Side-chain substitutions in a minibinder against a bacterial SufE family protein

The target is a bacterial SufE family protein: MTTEISLQDKIEQCPPALQAIIEEFREASPRDRMEYLLEYAMSLPPLPERYVAQRDSMEQVHECQTPVFLATEVNGDSVHFYLDIPPESPTVRGYAAILMEGLNGARPEEVLATPEDVYMLLGLHEVITPQRVRGLHALLVYMKRQVKKYL

The starting design is a 91-residue minibinder: QNRAILEYLRDAFLRRLERFNQNLGRTEESLDRAIAKLQRMRDRVVAIHGDAFGGETFRERLDEAAAIRDVEEKRRKLLEAIIRWAAKIAQ

Modelled complex:
């Protein structure tokens, strides 16, 4: 009998949209995973005008080696994240786009239940440096902290 | 360099569509999973390339296939949608 949380149990703690993305990455070949990550990096939405004009209202994720800024809005029972990430940082941009697609629209409780190590569930840990892993881990920690401010 | 990345991703999308064409299942569950994956892929294609490849038409065909209850008809419609979209992307 084991007491550790299995990989599948962690996946099931994610919102349904994020579970679907994780399963697609896990079914993919290593080549396809890198292509998916690049696709997501290229698809990261631009900041809405309200944040472009008020960049200082966004919180910097200090663990990232490039300037990564995060804002969170809760509209009703629906969470939305906004990220500003340099175009020369495709790994962080791709991961952020995955989190935005998987978490935007979710309830606060669903976001808070999400494991902070989603990058491991996607299989990204083998292609990134330890310092980059620290930044990816911090991103969801910051997201959860911002969501908690609305509760 | 953006041009080279865009061409690379276009070819990657074509390769992925060929794999869908070759591997499409025959159960309602497998077909609905494929439709969901194709809808996410379509959204990324539109985000990256705009509507240059007829992404709205493809979305409409995916929605039509999703609504079909007869499994064999659903599968036929989905294969047609995939083939037509691959042709648009390959142009």
């Amino acid at each position: 009998m084991t007491t550790e949380i299995s990989l599948q149990d962690k996946i099931e703690q994610c919102p349904p949209a994020l579970q679907a993305i994780i399963e697609e990455f896990r079914e993919a070949s290593p080549r396809d995973r890198m292509e998916y990550l690049l696709e997501y990096a290229m698809s990261l939405p631009p900041l809405p005008e309200r944040y472009v004009a008020q960049r200082d209202s966004m919180e910097q994720v200090h663990e990232c080696q490039t300037p990564v800024f995060l804002a969170t809005e809760v509209n009703g029972d629906s969470v939305h994240f906004y990220l500003d990430i340099p175009p020369e940082s495709p790994t962080v941009r791709g991961y952020a786009a995955i989190l935005m697609e998987g978490l935007n629209g979710a309830r606060p409780e669903e976001v808070l239940a999400t494991p902070e190590d989603v990058y491991m569930l996607l299989g990204l840990h083998e292609v990134i440096t330890p310092q980059r892993v620290r930044g990816l881990h911090a991103l969801l920690v910051y997201m959860k902290r911002q969501v908690k401010k609305y509760l | 360099q953006n041009r080279a990345i865009l061409e690379y991703l276009r070819d990657a999308f074509l390769r992925r569509l060929e794999r869908f064409n070759q591997n499409l299942g025959r159960t309602e569950e497998s077909l609905d999973r494929a439709i969901a994956k194709l809808q996410r892929m379509r959204d990324r294609v539109v985000a990256i390339h705009g509507d240059a490849f007829g992404g709205e038409t493809f979305r409409e065909r995916l929605d039509e296939a999703a609504a079909i209850r007869d499994v064999e008809e659903k599968r036929r419609k989905l294969l047609e949608a995939i083939i037509r979209w691959a042709a648009k992307i390959a142009q």

All structures and binding effects here are computed, not measured.

The first mutant is A12K/K37H/I48G. In the starting binder, A12 on helix 1 grazes target E35. On helix 2, K37 lies against target E24 and forms a salt bridge with E27, while I48 rests on target E39 and M42. This variant is predicted to behave as a severely compromised binder, with no reliable placement on the target. Histidine is shorter than lysine and mostly neutral, and glycine has no side chain, so lost charge pairing and packing are plausible causes, though no single substitution can be blamed.

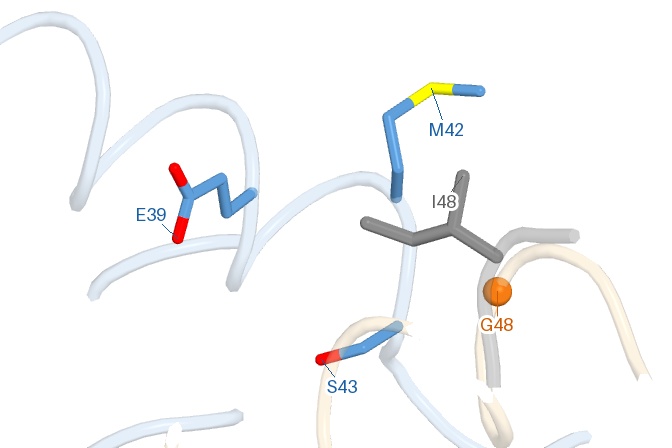
Binder I48G, overlaid on the earlier pose near target E39, M42 and S43, with the old side chain gray, the new one orange and target residues blue. The close-ups each come from a single predicted structure, whose polar contacts are dashed; only those that persist from model to model count as bonds in the text.

I48P alone replaces the isoleucine that meets target E39 and M42. Set against the working design, still the starting sequence, it falls far short in the prediction, and no dependable complex emerges. Proline lacks the backbone NH needed for helical hydrogen bonding, so it may distort the end of helix 2 as well as remove hydrophobic contact.

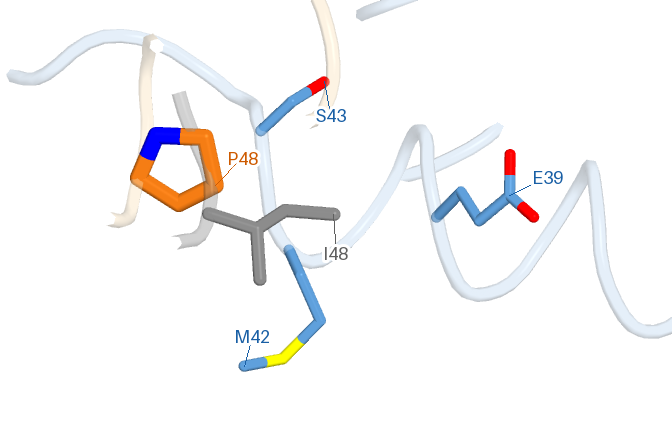
Binder I48P, overlaid on the earlier pose beside target E39, M42 and S43.

In L9F/F13H/R40M, the original L9 touches target L38 and E39, F13 also touches E39, and R40 lies on target A20 while pairing with E24. If the binder acquires these substitutions, the complex is expected to be far less stable. Its geometry is uncertain, but phenylalanine may crowd the leucine's site, histidine offers less nonpolar surface, and methionine cannot form a salt bridge.

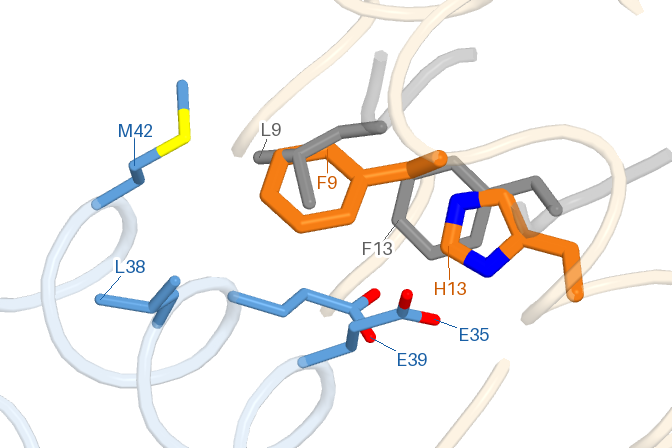
Binder L9F and F13H with target E35, L38, E39 and M42.

I5Y/R44S/I48L alters both helices. Binder I5 contacts target L38 and M42, and I48 contacts E39 and M42. Binder R44 forms a salt bridge with target E39 and both leans on and hydrogen-bonds to Y40. The binder bearing this set is predicted to underperform the working design by a wide margin and cannot be placed with confidence. Serine is probably too short to do the arginine's jobs, and the new shapes at positions 5 and 48 may also fit poorly.

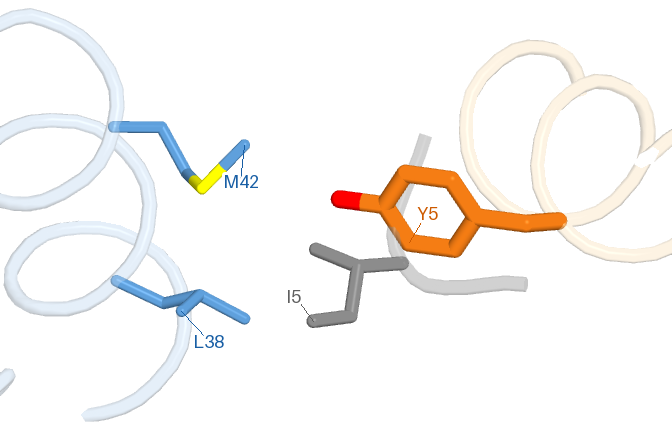
Binder I5Y, overlaid on the earlier pose beside target L38 and M42.

F20L/E29A/K37V changes two binder residues with no consistent target contact, together with K37, the partner of target E24 and E27. With these substitutions, the binder is expected to bind much less tightly, and its position is unresolved. Loss of the salt bridge is one candidate cause, although positions 20 and 29 could matter to the binder's own fold.

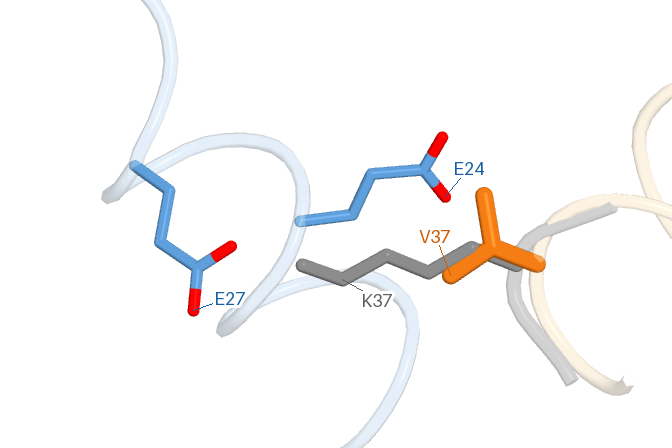
Binder K37V with target E24 and E27.

R15K/R40Q/R44I replaces three arginines. Binder R15 pairs with target E35 while sitting near the like charge of target R31, and binder R40 and R44 pair with target E24 and E39, respectively. With this set in place, predicted engagement of the target is far worse than by the working design. No clear binding mode appears. Lysine keeps its charge, so suspicion falls more on the two positive charges removed opposite an acidic surface.

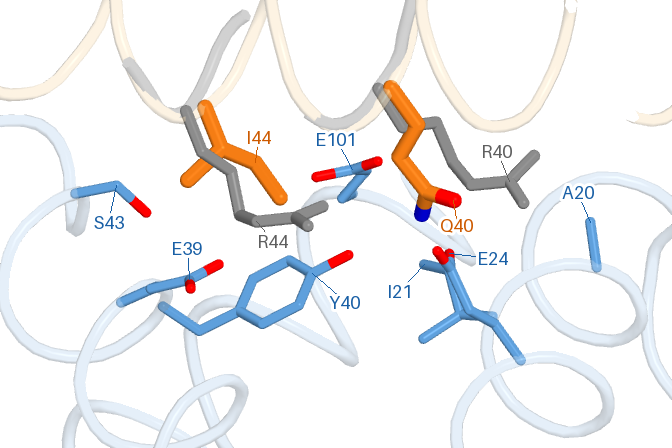
Binder R44I and R40Q, overlaid on the earlier pose near target residues including A20, E24, E39 and Y40.

R40L/R44Q/I48Y again changes the arginines that pair with target E24 and E39, along with the isoleucine on target M42. In the prediction, this variant behaves as a much poorer binder, without a trustworthy pose. Neither leucine nor glutamine supplies a positive charge, and tyrosine may be too bulky at position 48, but these effects cannot be separated.

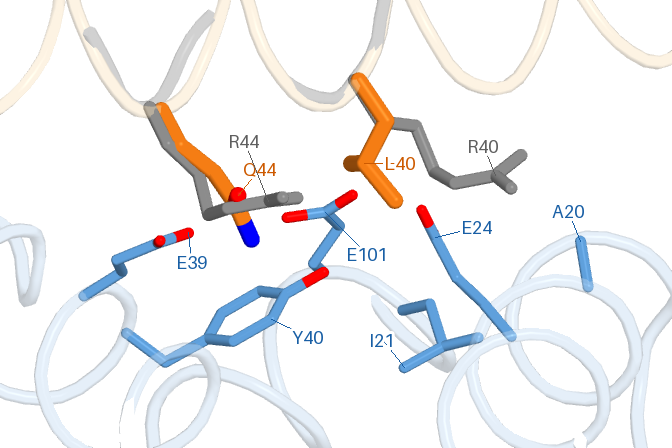
Binder R44Q and R40L, overlaid on the earlier pose near target residues including A20, E24, E39 and Y40.

L6P/L9T/I48A involves binder L6, which only brushes target M42, and L9 and I48, which between them cover target L38, E39 and M42. Its computed standing is far below the working design, and the arrangement of the two chains is uncertain. Proline may disrupt helix 1, while threonine and alanine probably leave the nonpolar patch less well covered. None of the substitutions so far is kept.

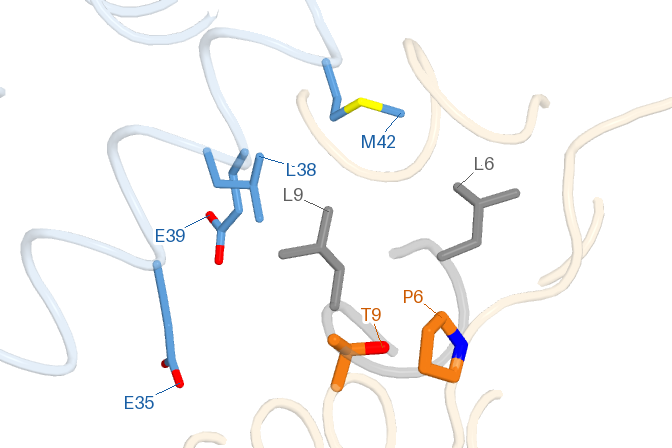
Binder L9T and L6P, overlaid on the earlier pose near target E35, L38, E39 and M42.

K37R/D43N/A52K changes the lysine that meets target E24 and E27, plus D43 on helix 2 and A52 in a loop, neither of which steadily touches the target. Assuming the binder acquires this set, the complex is predicted to be more stable. R37 keeps the lysine's packing and salt bridge, and binder R44 now also presses against target E39. The other two substitutions make the binder more positive, which may suit this acidic face, though the credit cannot be divided. This mutant becomes the working design.

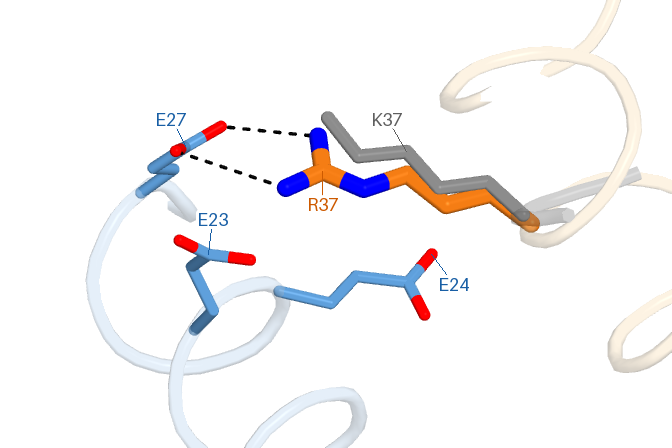
Binder K37R with target E23, E24 and E27.

A36G removes a methyl group from a helix 2 residue with no lasting target contact. The binder bearing A36G is predicted to outperform the working design. G36 makes no steady contact either, so the contacts do not explain the gain. The substitution is carried forward.

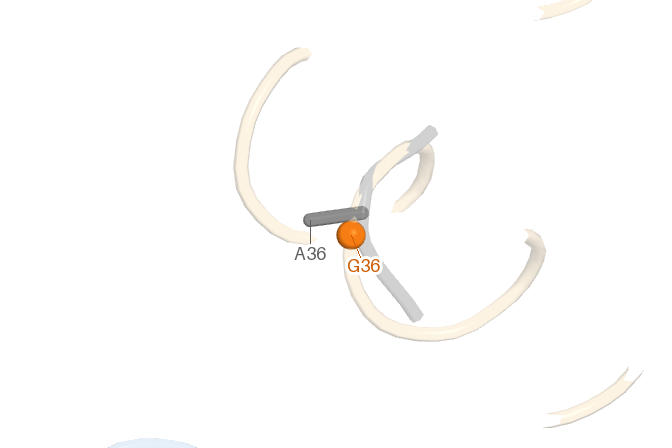
Binder A36G, with no target residue near enough to be drawn.

R40N replaces only the arginine that lies on target A20 and pairs with E24. With R40N, the binder is expected to bind far less tightly. N40 loses both interactions and merely skims target E101. This suggests that the position needs reach and positive charge, a combination also missing from the earlier methionine, glutamine and leucine. R40 stays.

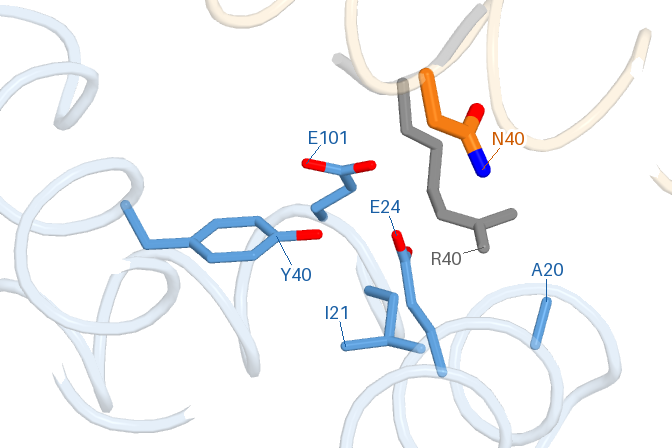
Binder R40N with target A20, I21, E24, Y40 and E101.

In L6K/R16Q/L79R, the original L6 lightly touches target M42, R16 rests on target Y36 and forms a salt bridge with E39, and L79 on helix 4 has no regular target contact. With these substitutions in place, the target is predicted to be engaged better than by the working design. K6 now packs against target M42, presumably through its long hydrocarbon stem. Q16 keeps the Y36 contact and trades the salt bridge for a hydrogen bond to E39. Binder I5 regains its starting contact with target L38, and R40 adds one with target I21. Closer packing may explain the gain, and binder R44 may make a second charge at target E39 unnecessary. All three substitutions join the working design.

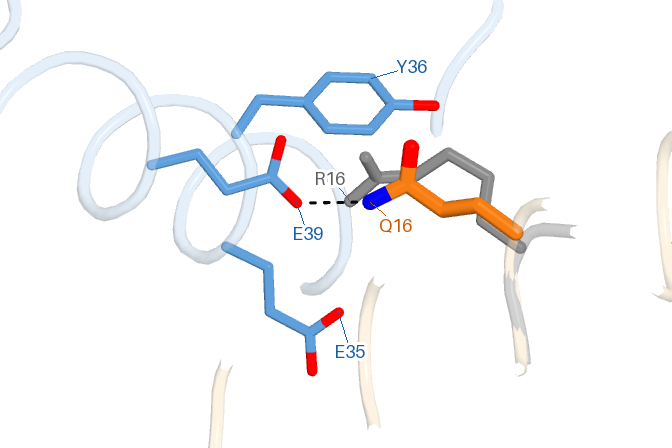
Binder R16Q with target E35, Y36 and E39.

R37V removes the arginine that lies along target E24 and pairs with E27. This variant is predicted to behave as a weaker binder. V37 still touches E24, but the salt bridge is gone, suggesting that packing alone does not replace a long, positive side chain here. That also fits the earlier mutants containing K37H and K37V. R37 is retained.

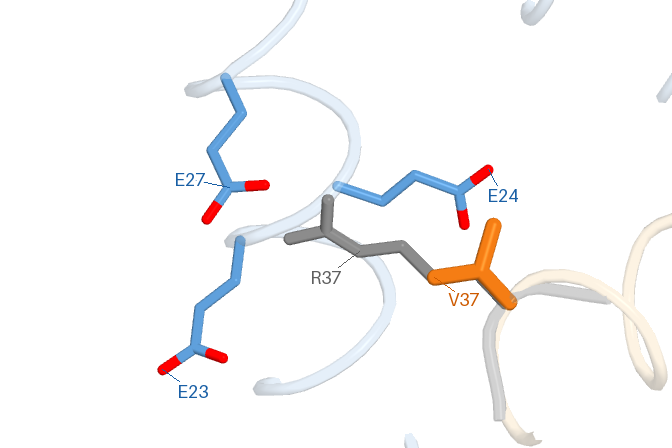
Binder R37V with target E23, E24 and E27.

Y8R/F13Y/A47Q changes three contact residues. Binder Y8 hydrogen-bonds to target E35 and lies against E35 and L38, F13 sits on target E39, and A47 meets target S43. Compared with the working design, this set fares far worse in the prediction and yields no convincing pose. Arginine may not replace the ring's packing, and the larger side chains at positions 13 and 47 may lack room. Added positive charge evidently does not guarantee a gain, and the set is dropped.

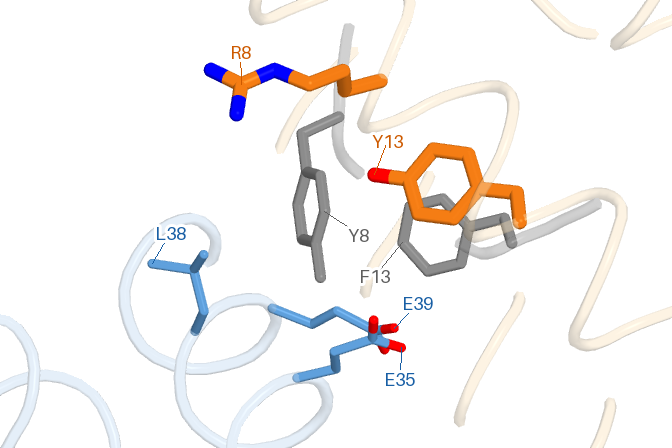
Binder Y8R and F13Y, overlaid on the earlier pose near target E35, L38 and E39.

K6V exchanges the lysine resting on target M42 for a short, branched residue. If the binder takes on K6V, the modelled complex is less stable. V6 hardly reaches M42, and binder R40 loses its contact with target I21. Since leucine also made only a glancing contact, length or charge seems to matter more here than hydrophobicity. K6 is kept.

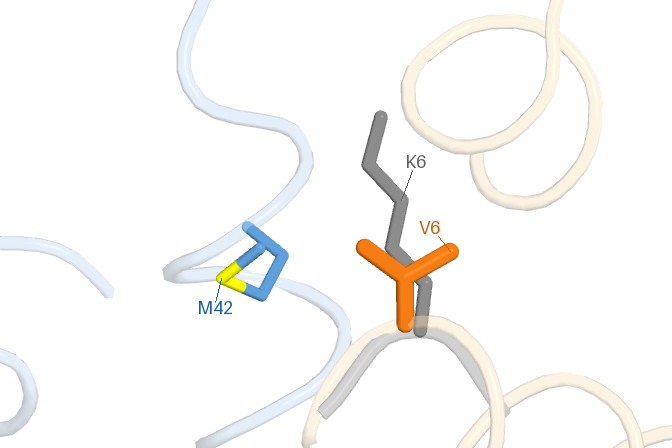
Binder K6V with target M42.

The best design overall carries L6K/R16Q/A36G/K37R/D43N/A52K/L79R. It is predicted to bind far better than the starting design, and its interface is modelled with confidence.

Its sequence is: QNRAIKEYLRDAFLRQLERFNQNLGRTEESLDRAIGRLQRMRNRVVAIHGDKFGGETFRERLDEAAAIRDVEEKRRKLREAIIRWAAKIAQ

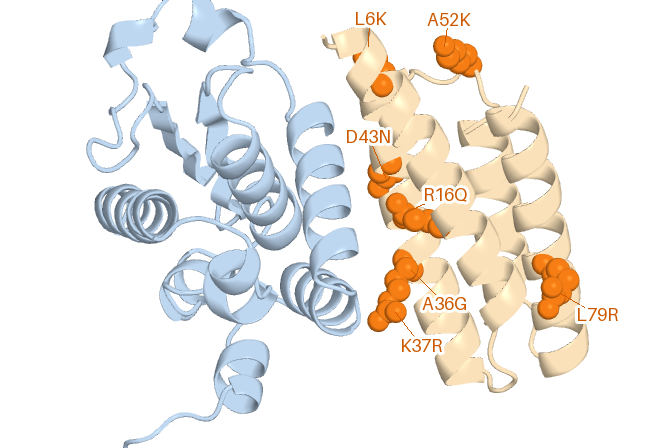
The whole final complex, with the target pale blue, the binder pale orange and side chains that differ from the start as orange spheres.

Against this target, the predictions favor two helices that bring long, positive side chains to an acidic surface. On binder helix 2, R37 pairs with target E27, R40 with E24 and R44 with E39. Single substitutions support the roles of R37 and especially R40, whereas R44 is changed only in combinations. On helix 1, R15 and R19 pair with target E35 and D32, while a neutral hydrogen-bond donor is accommodated at position 16.

The predictions also favor close packing around target L38, E39, M42 and S43. It comes from the binder's aliphatic I5, L9 and I48, aromatic Y8 and F13, small A47 and long K6. They disfavor short, neutral residues at binder positions 6, 37 and 40, proline at position 48, and combinations that strip the helix 2 salt bridges or reshape several packing residues at once.